# Ranking minibinder mutants against a Chitinophaga SCP domain

The target is an SCP domain-containing protein from Chitinophaga.

Target sequence: MNNPVNQLLLLDLINNVRAKGCDCGDTIMGPAPAIRWNKSLERAAYLHSTDMDTRNYFAHTDKDGKNAGYRISSMGYPWQAWGENIALGILTERTVVDGWSKSPVHCRVLMNPKFTEMGVAKVGNFWTQELASPKSVVH

Starting binder: MRVFYKLTPEELKEIAKELKEGKQVFVKLDNHDDEAWDRLVNALWDVLSPEDAEEVKNWGYRDTAIFLFNNYNLVLLV

Folding the sequences together gives this model.
Amino acid sequence: MNNPVNQLLLLDLINNVRAKGCDCGDTIMGPAPAIRWNKSLERAAYLHSTDMDTRNYFAHTDKDGKNAGYRISSMGYPWQAWGENIALGILTERTVVDGWSKSPVHCRVLMNPKFTEMGVAKVGNFWTQELASPKSVVH
Amino acid sequence: MRVFYKLTPEELKEIAKELKEGKQVFVKLDNHDDEAWDRLVNALWDVLSPEDAEEVKNWGYRDTAIFLFNNYNLVLLV
């Protein structure tokens, strides 16, 4: 996997937004707990960006009908909840986070307190963010 | 920065103007809103160079929009 994104910068940017809370337009979202990076979520994001770039489409659901939940499961992440933001364009870590935070629906995904982990990948001009929380382990 | 997501006729004219000026423009589209994708492409047709317009003239609006996003400082959020 050749993912050129700056992981530490993305964590800092996202956790700054989450710590402060965010006016998501029609909804004011209060502060959310800090989120951690997860390699399975990063790999799921990388697969989606690769697929969009390779098959020339831009959507959450791929051409085979598979959504982010399916991709995250296929990477071995047992999700309880998931969310996804995507972007297409010539962007930096700062501008992609700023763009998502200023779109109401994407801002609500960023600020959702259910999510505890994320991964972000870029392939070509396709950016994917996968966010999730894992299932509890029952013994 | 401003993210355009209502895509009114007035906003579409503004998007086209800013792109012609070489500015980066952020647009949010719903995956399932084919009419919004079509409105965007139709409003931005004159932003394409004649050479690029010839290349995409028979493409669907989603493929044309992706071309605009990759080549003309247009940023799409979904």

All structures and outcomes here are computed rather than measured, so each verdict on binding is a prediction from a modelled interface.

## K28Q

Binder K28, on the first strand, only grazes target S103, V105 and H106. The binder with K28Q is predicted to bind far more avidly than the starting design, and becomes the incumbent.

Q28 hydrogen-bonds to target S103 and the V105 backbone while resting against V105, and binder N31 gains a hydrogen bond to the target H60 backbone. A neutral amide, able to both donate and accept, probably fits these polar groups better than a longer, charged lysine.

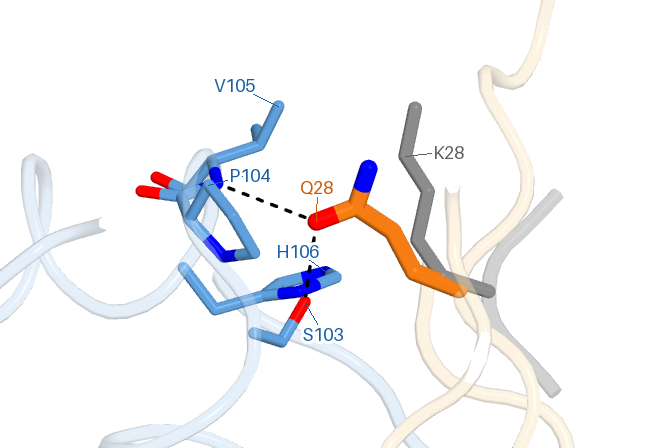
K28Q, with the old side chain gray, the new one orange, and target S103, P104, V105 and H106 blue. Throughout, dashed lines are the polar contacts of just the one model drawn; the text goes by what most predictions agree on, which may be fewer bonds.

## Y5R

Binder Y5 sits in a loop against target P104. Set against the incumbent, the Y5R mutant shows far inferior predicted binding.

R5 still reaches the proline, but binder M1 loses target T95, and binder V3 loses target G99 and S103. New hydrogen bonding between binder N70 and target N125 apparently cannot make up for the unsettled N-terminus.

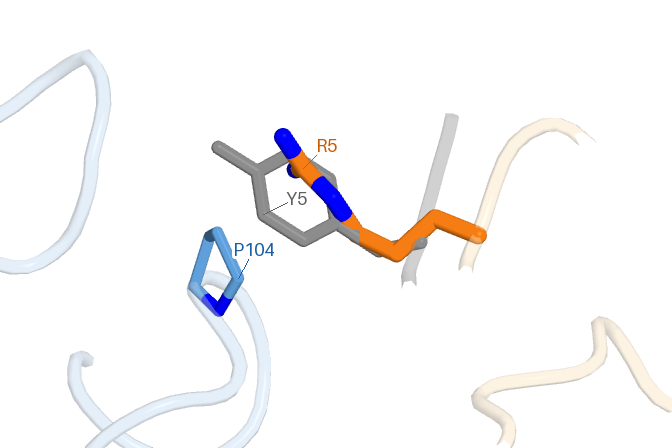
Y5R beside target P104.

## L74V

Binder L74, on the second strand, just brushes target L88. With L74V present, the binder's hold is expected to loosen.

V74 makes only glancing contact with target L88 and G89. Binder N31 stops packing against target H60 and bonds to the target F58 backbone, while binder N70 bonds to target N125. The cost may therefore be indirect.

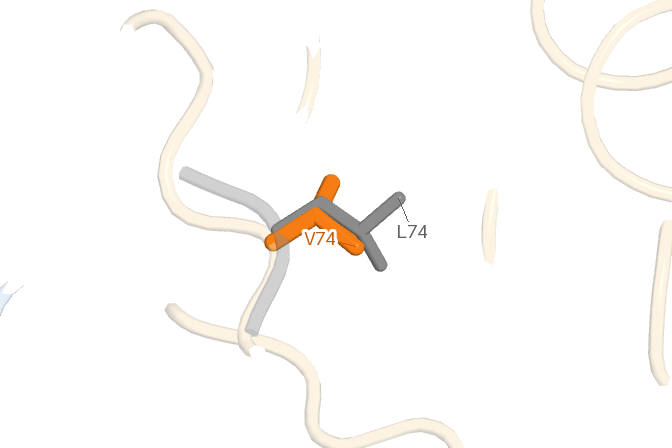
L74V, with no target residue near enough to draw.

## I66R

Binder I66, on the fourth helix, lies against target Y57, F58 and L88. The sequence containing I66R is computed to bind more loosely than the incumbent.

R66 keeps L88 and hydrogen-bonds to target N56, but gives up both aromatic rings, and binder N31 loses target H60. A polar bond seems a poor trade for covering this hydrophobic patch.

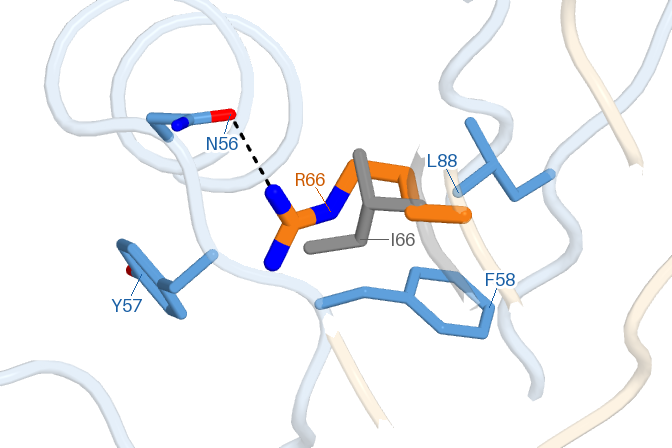
I66R with target N56, Y57, F58 and L88.

## W37I

Binder W37, on the second helix, makes marginal contact with target F58. If W37I goes ahead, the incumbent is predicted to remain the better binder.

I37 has no consistent target contact. Tryptophan's bulk may help enclose F58 or support the binder's fold, though so light a contact explains little.

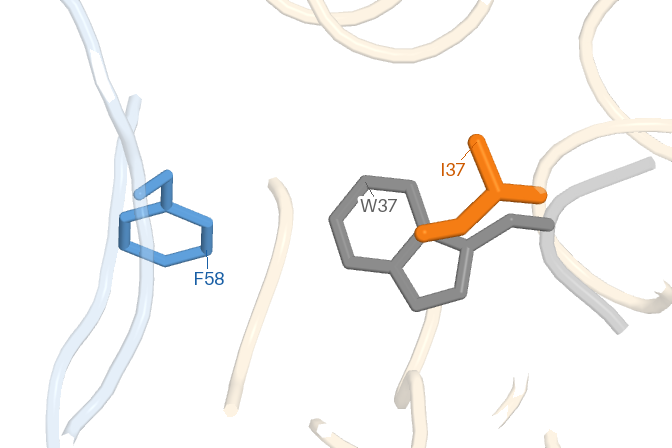
W37I near target F58.

## F69E

Binder F69, on the fourth helix, leans on target L88. The binder with F69E is expected to bind about as avidly as the incumbent, which stays.

E69 touches target L88 and G89 and hydrogen-bonds to target N125. The cost of stripping water from a carboxylate may cancel the benefit.

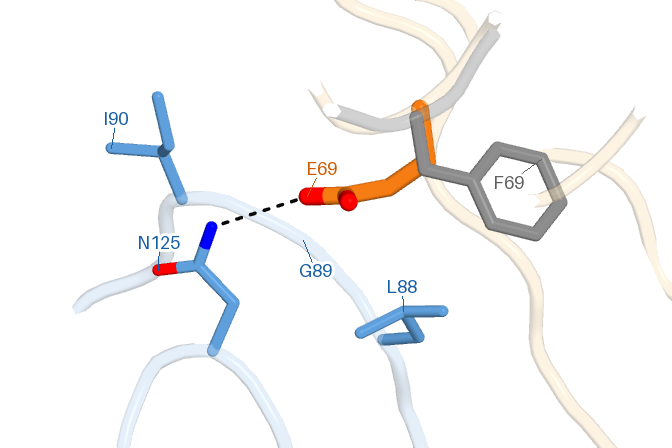
F69E with target L88, G89, I90 and N125.

## V3N

Binder V3, in the N-terminal loop, nestles against target G99, K102 and S103. Compared with the incumbent, the V3N mutant has far inferior computed binding.

N3 finds no lasting partner, binder M1 leaves target D98 and G99, and binder Q28 loses its bond to the target V105 backbone. A nonpolar side chain here likely pins the whole N-terminal segment to the target helix.

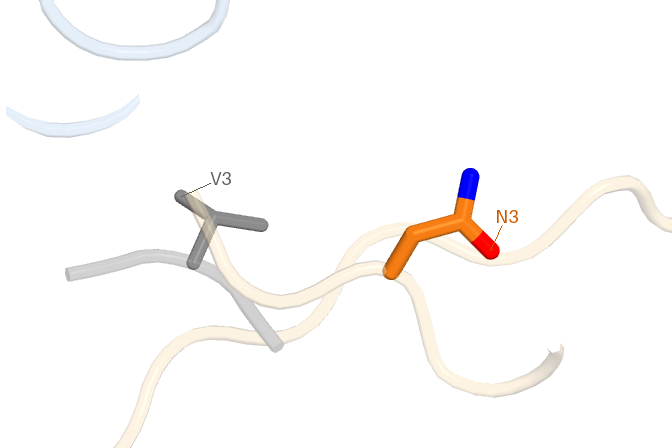
V3N, with the old binder overlaid on the new pose and no target residue near enough to draw.

## L76H

Binder L76, on the second strand, contacts target F58 and shares a backbone hydrogen bond with target L88. With L76H in place, the modelled hold loosens sharply.

H76 keeps both interactions, and binder N31 and N70 gain hydrogen bonds, but binder M1, V3 and Y5 lose target T95, G99 and P104, respectively. A polar ring may sit awkwardly beside F58 and shift the binder.

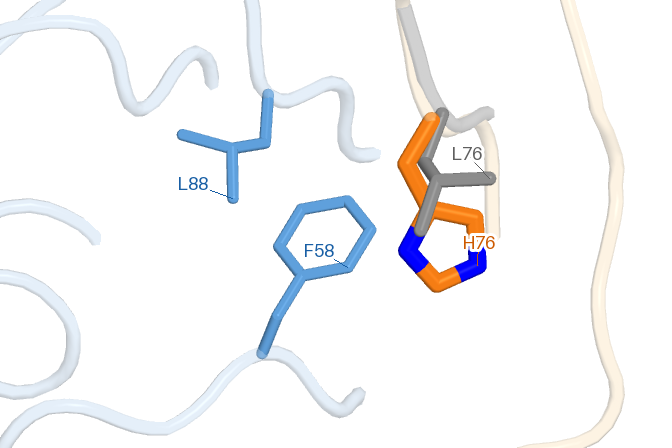
L76H with target F58 and L88.

## F69I

The incumbent still has F69 against target L88. The sequence containing F69I is predicted to bind with essentially unchanged tightness, and is not kept.

I69 also reaches L88, suggesting that this contact needs no aromatic ring.

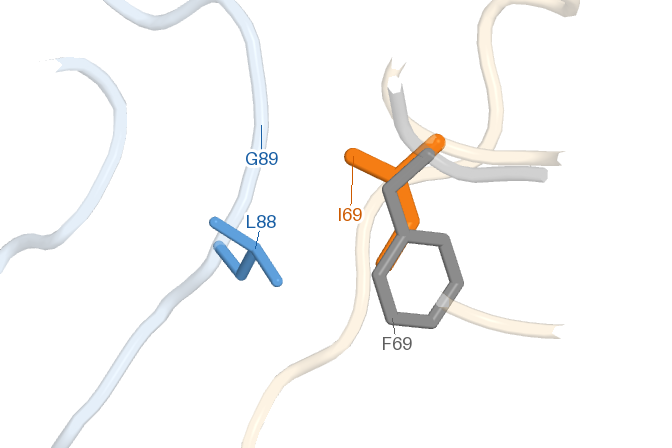
F69I beside target L88 and G89.

## Y5L

This mutation puts leucine in place of binder Y5, the partner of target P104. If Y5L goes ahead, the incumbent is expected to be much the better binder.

L5 still touches P104, while binder V3 loses target S103. Aromatic rings often stack well on proline, which may matter in this background, but the contacts hardly explain so large a drop.

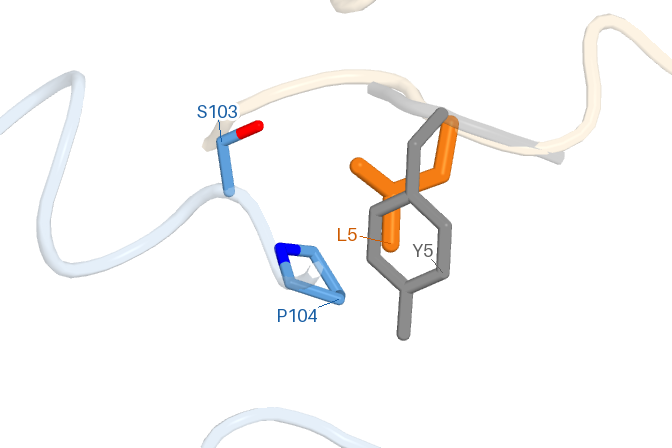
Y5L with target S103 and P104.

## N31E

Binder N31, in a loop, touches target A59 and H60 and hydrogen-bonds to the H60 backbone. The binder with N31E is predicted to bind more avidly, so the incumbent now carries K28Q and N31E.

E31 preserves those contacts and adds hydrogen bonds to the backbone and side chain of target T61. Glutamate's longer reach and accepting oxygens probably suit the donors along this target loop.

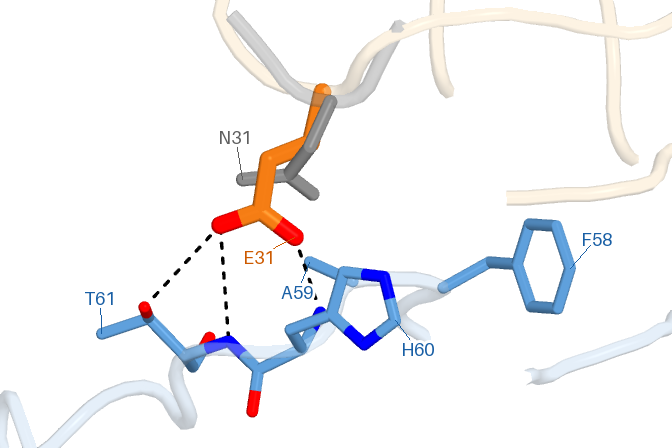
N31E with target F58, A59, H60 and T61.

## Y5L alongside K28Q and N31E

Binder Y5 still rests on target P104. Set against the new incumbent, the Y5L mutant is inferior in predicted binding.

Leucine retains P104, but binder M1 loses target T95 and a backbone hydrogen bond to target K102, and binder Q28 loses its bond to target V105. Again the cost seems to fall on neighbouring contacts.

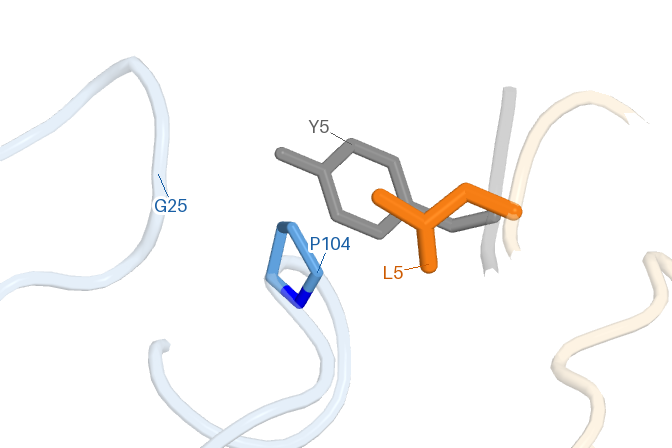
Y5L with target G25 and P104.

## F69A

In this incumbent, binder F69 spreads across target L88, G89, I90 and N125. Provided F69A is present, the hold is predicted to tighten, and the mutation joins K28Q and N31E.

A69 touches only L88, and binder M1 loses its contacts with target T95 and K102, so the contacts do not explain the gain. Less bulk may let the helix settle more comfortably. That would fit the neutral results for the larger glutamate and isoleucine, although those mutants lack N31E.

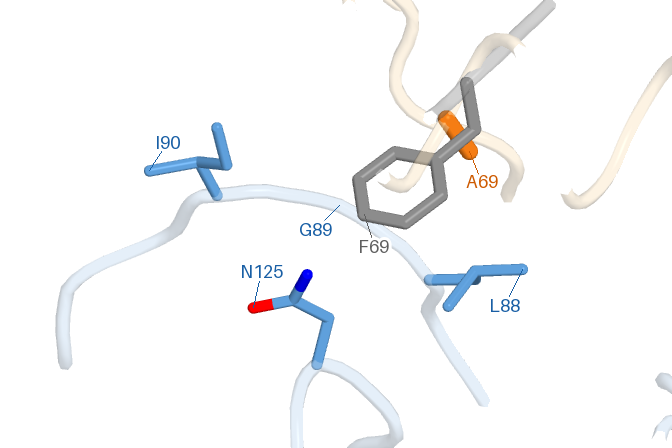
F69A with target L88, G89, I90 and N125.

## V3I

Binder V3 continues to meet target G99, K102 and S103. The sequence containing V3I is computed to bind about as tightly as the incumbent, and valine stays.

I3 keeps the same partners. Taken with V3N, this suggests that branched, nonpolar character matters more than exact size.

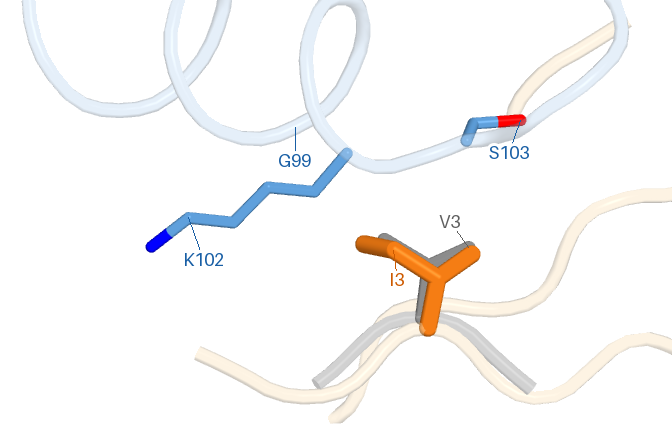
V3I with target G99, K102 and S103.

## L76K

Binder L76 now lies against both target F58 and L88, with its backbone bonded to L88. If L76K goes ahead, the incumbent is predicted to be the better binder by far.

K76 keeps F58 and the backbone bond but loses the L88 packing, while binder V78 picks up packing against target H60. As with histidine, the likely problem is a polar group in hydrophobic surroundings.

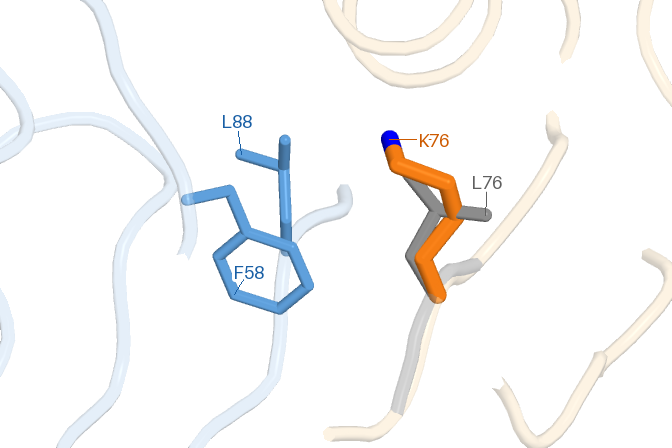
L76K with target F58 and L88.

## D63P

Binder D63, on the fourth helix, skims target N56. The binder with D63P is expected to bind about as avidly as the incumbent, and is not adopted.

P63 touches N56 just as lightly, so the aspartate's charge probably contributes little.

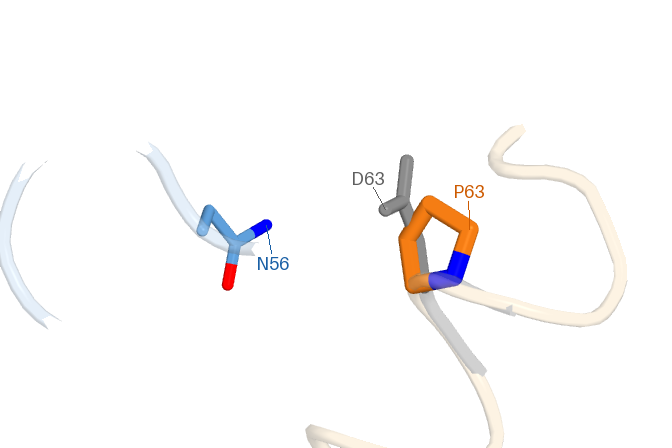
D63P near target N56.

## L76V

Here valine replaces binder L76, which contacts target F58 and L88. Set against the incumbent, the L76V mutant is practically indistinguishable in predicted binding, and leucine stays.

V76 keeps F58 and the backbone bond while losing the L88 packing. Lysine loses that same contact, which points to polarity as the reason for its penalty.

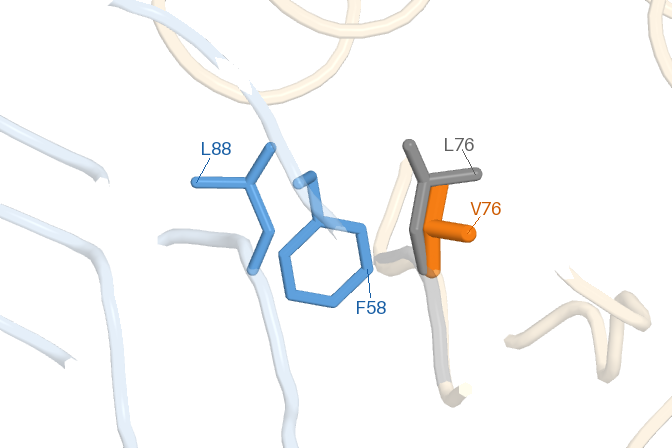
L76V with target F58 and L88.

## Y5R alongside K28Q, N31E and F69A

Binder Y5 remains against target P104. With Y5R present, the binder's grip is predicted to hold about steady, and the incumbent is unchanged.

R5 contacts P104, and binder V3 loses target G99 but this time keeps target S103. The smaller disturbance may be why a mutation so costly in the earlier background is tolerated here.

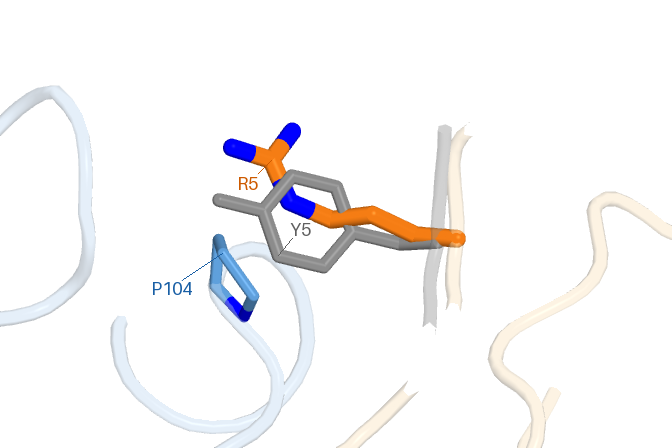
Y5R against target P104.

## W59Y

Binder W59 lies in a loop with no persistent target contact. The sequence containing W59Y is predicted to bind with much the same tightness, and is not carried forward.

Y59 does not engage the target either, which presumably explains the tie.

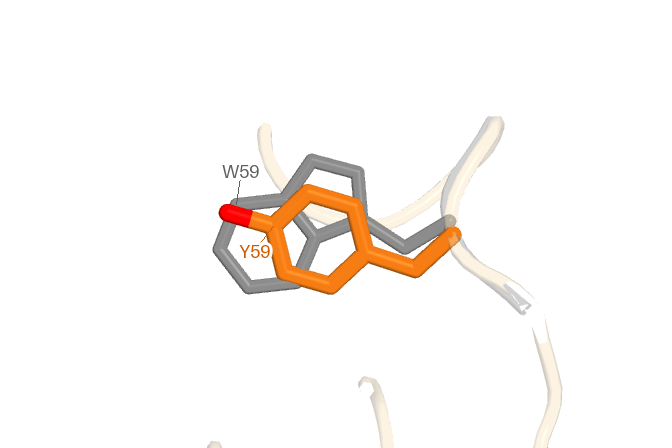
W59Y, with no target residue near enough to draw.

## K28Q, N31E and F69A together

The best design overall carries these three mutations. Its interface is modelled with confidence, and its predicted binding is far better than that of the start.

Final binder: MRVFYKLTPEELKEIAKELKEGKQVFVQLDEHDDEAWDRLVNALWDVLSPEDAEEVKNWGYRDTAIFLANNYNLVLLV

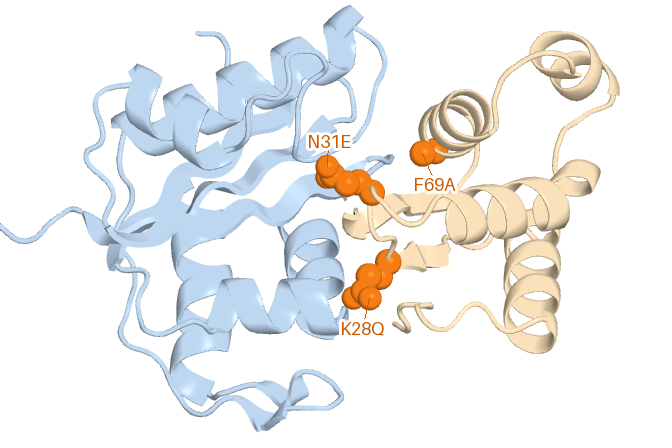
The final complex, with the target pale blue, the binder pale orange, and the side chains from K28Q, N31E and F69A as orange spheres.

The predictions favor a binder whose second strand pairs with the target's, through backbone hydrogen bonds from binder L76 and V78 to target L88 and I86. Around that pairing, they favor nonpolar cover for target Y57, F58 and L88: isoleucine at binder position 66 and leucine or valine at 76, with a small alanine nearby at 69. Valine or isoleucine at binder position 3 suits the surface around target G99.

Polar side chains are favored where they meet well-placed partners, namely binder Q28 at target S103 and V105, and binder E31 at target H60 and T61. Tyrosine is the most dependable choice at binder position 5, against target P104, since arginine matches it in only one background and leucine in neither of those tried.

The predictions argue against polar or charged side chains at binder positions 3, 66 and 76, and against trimming binder W37 to isoleucine or L74 to valine, however light their target contacts look.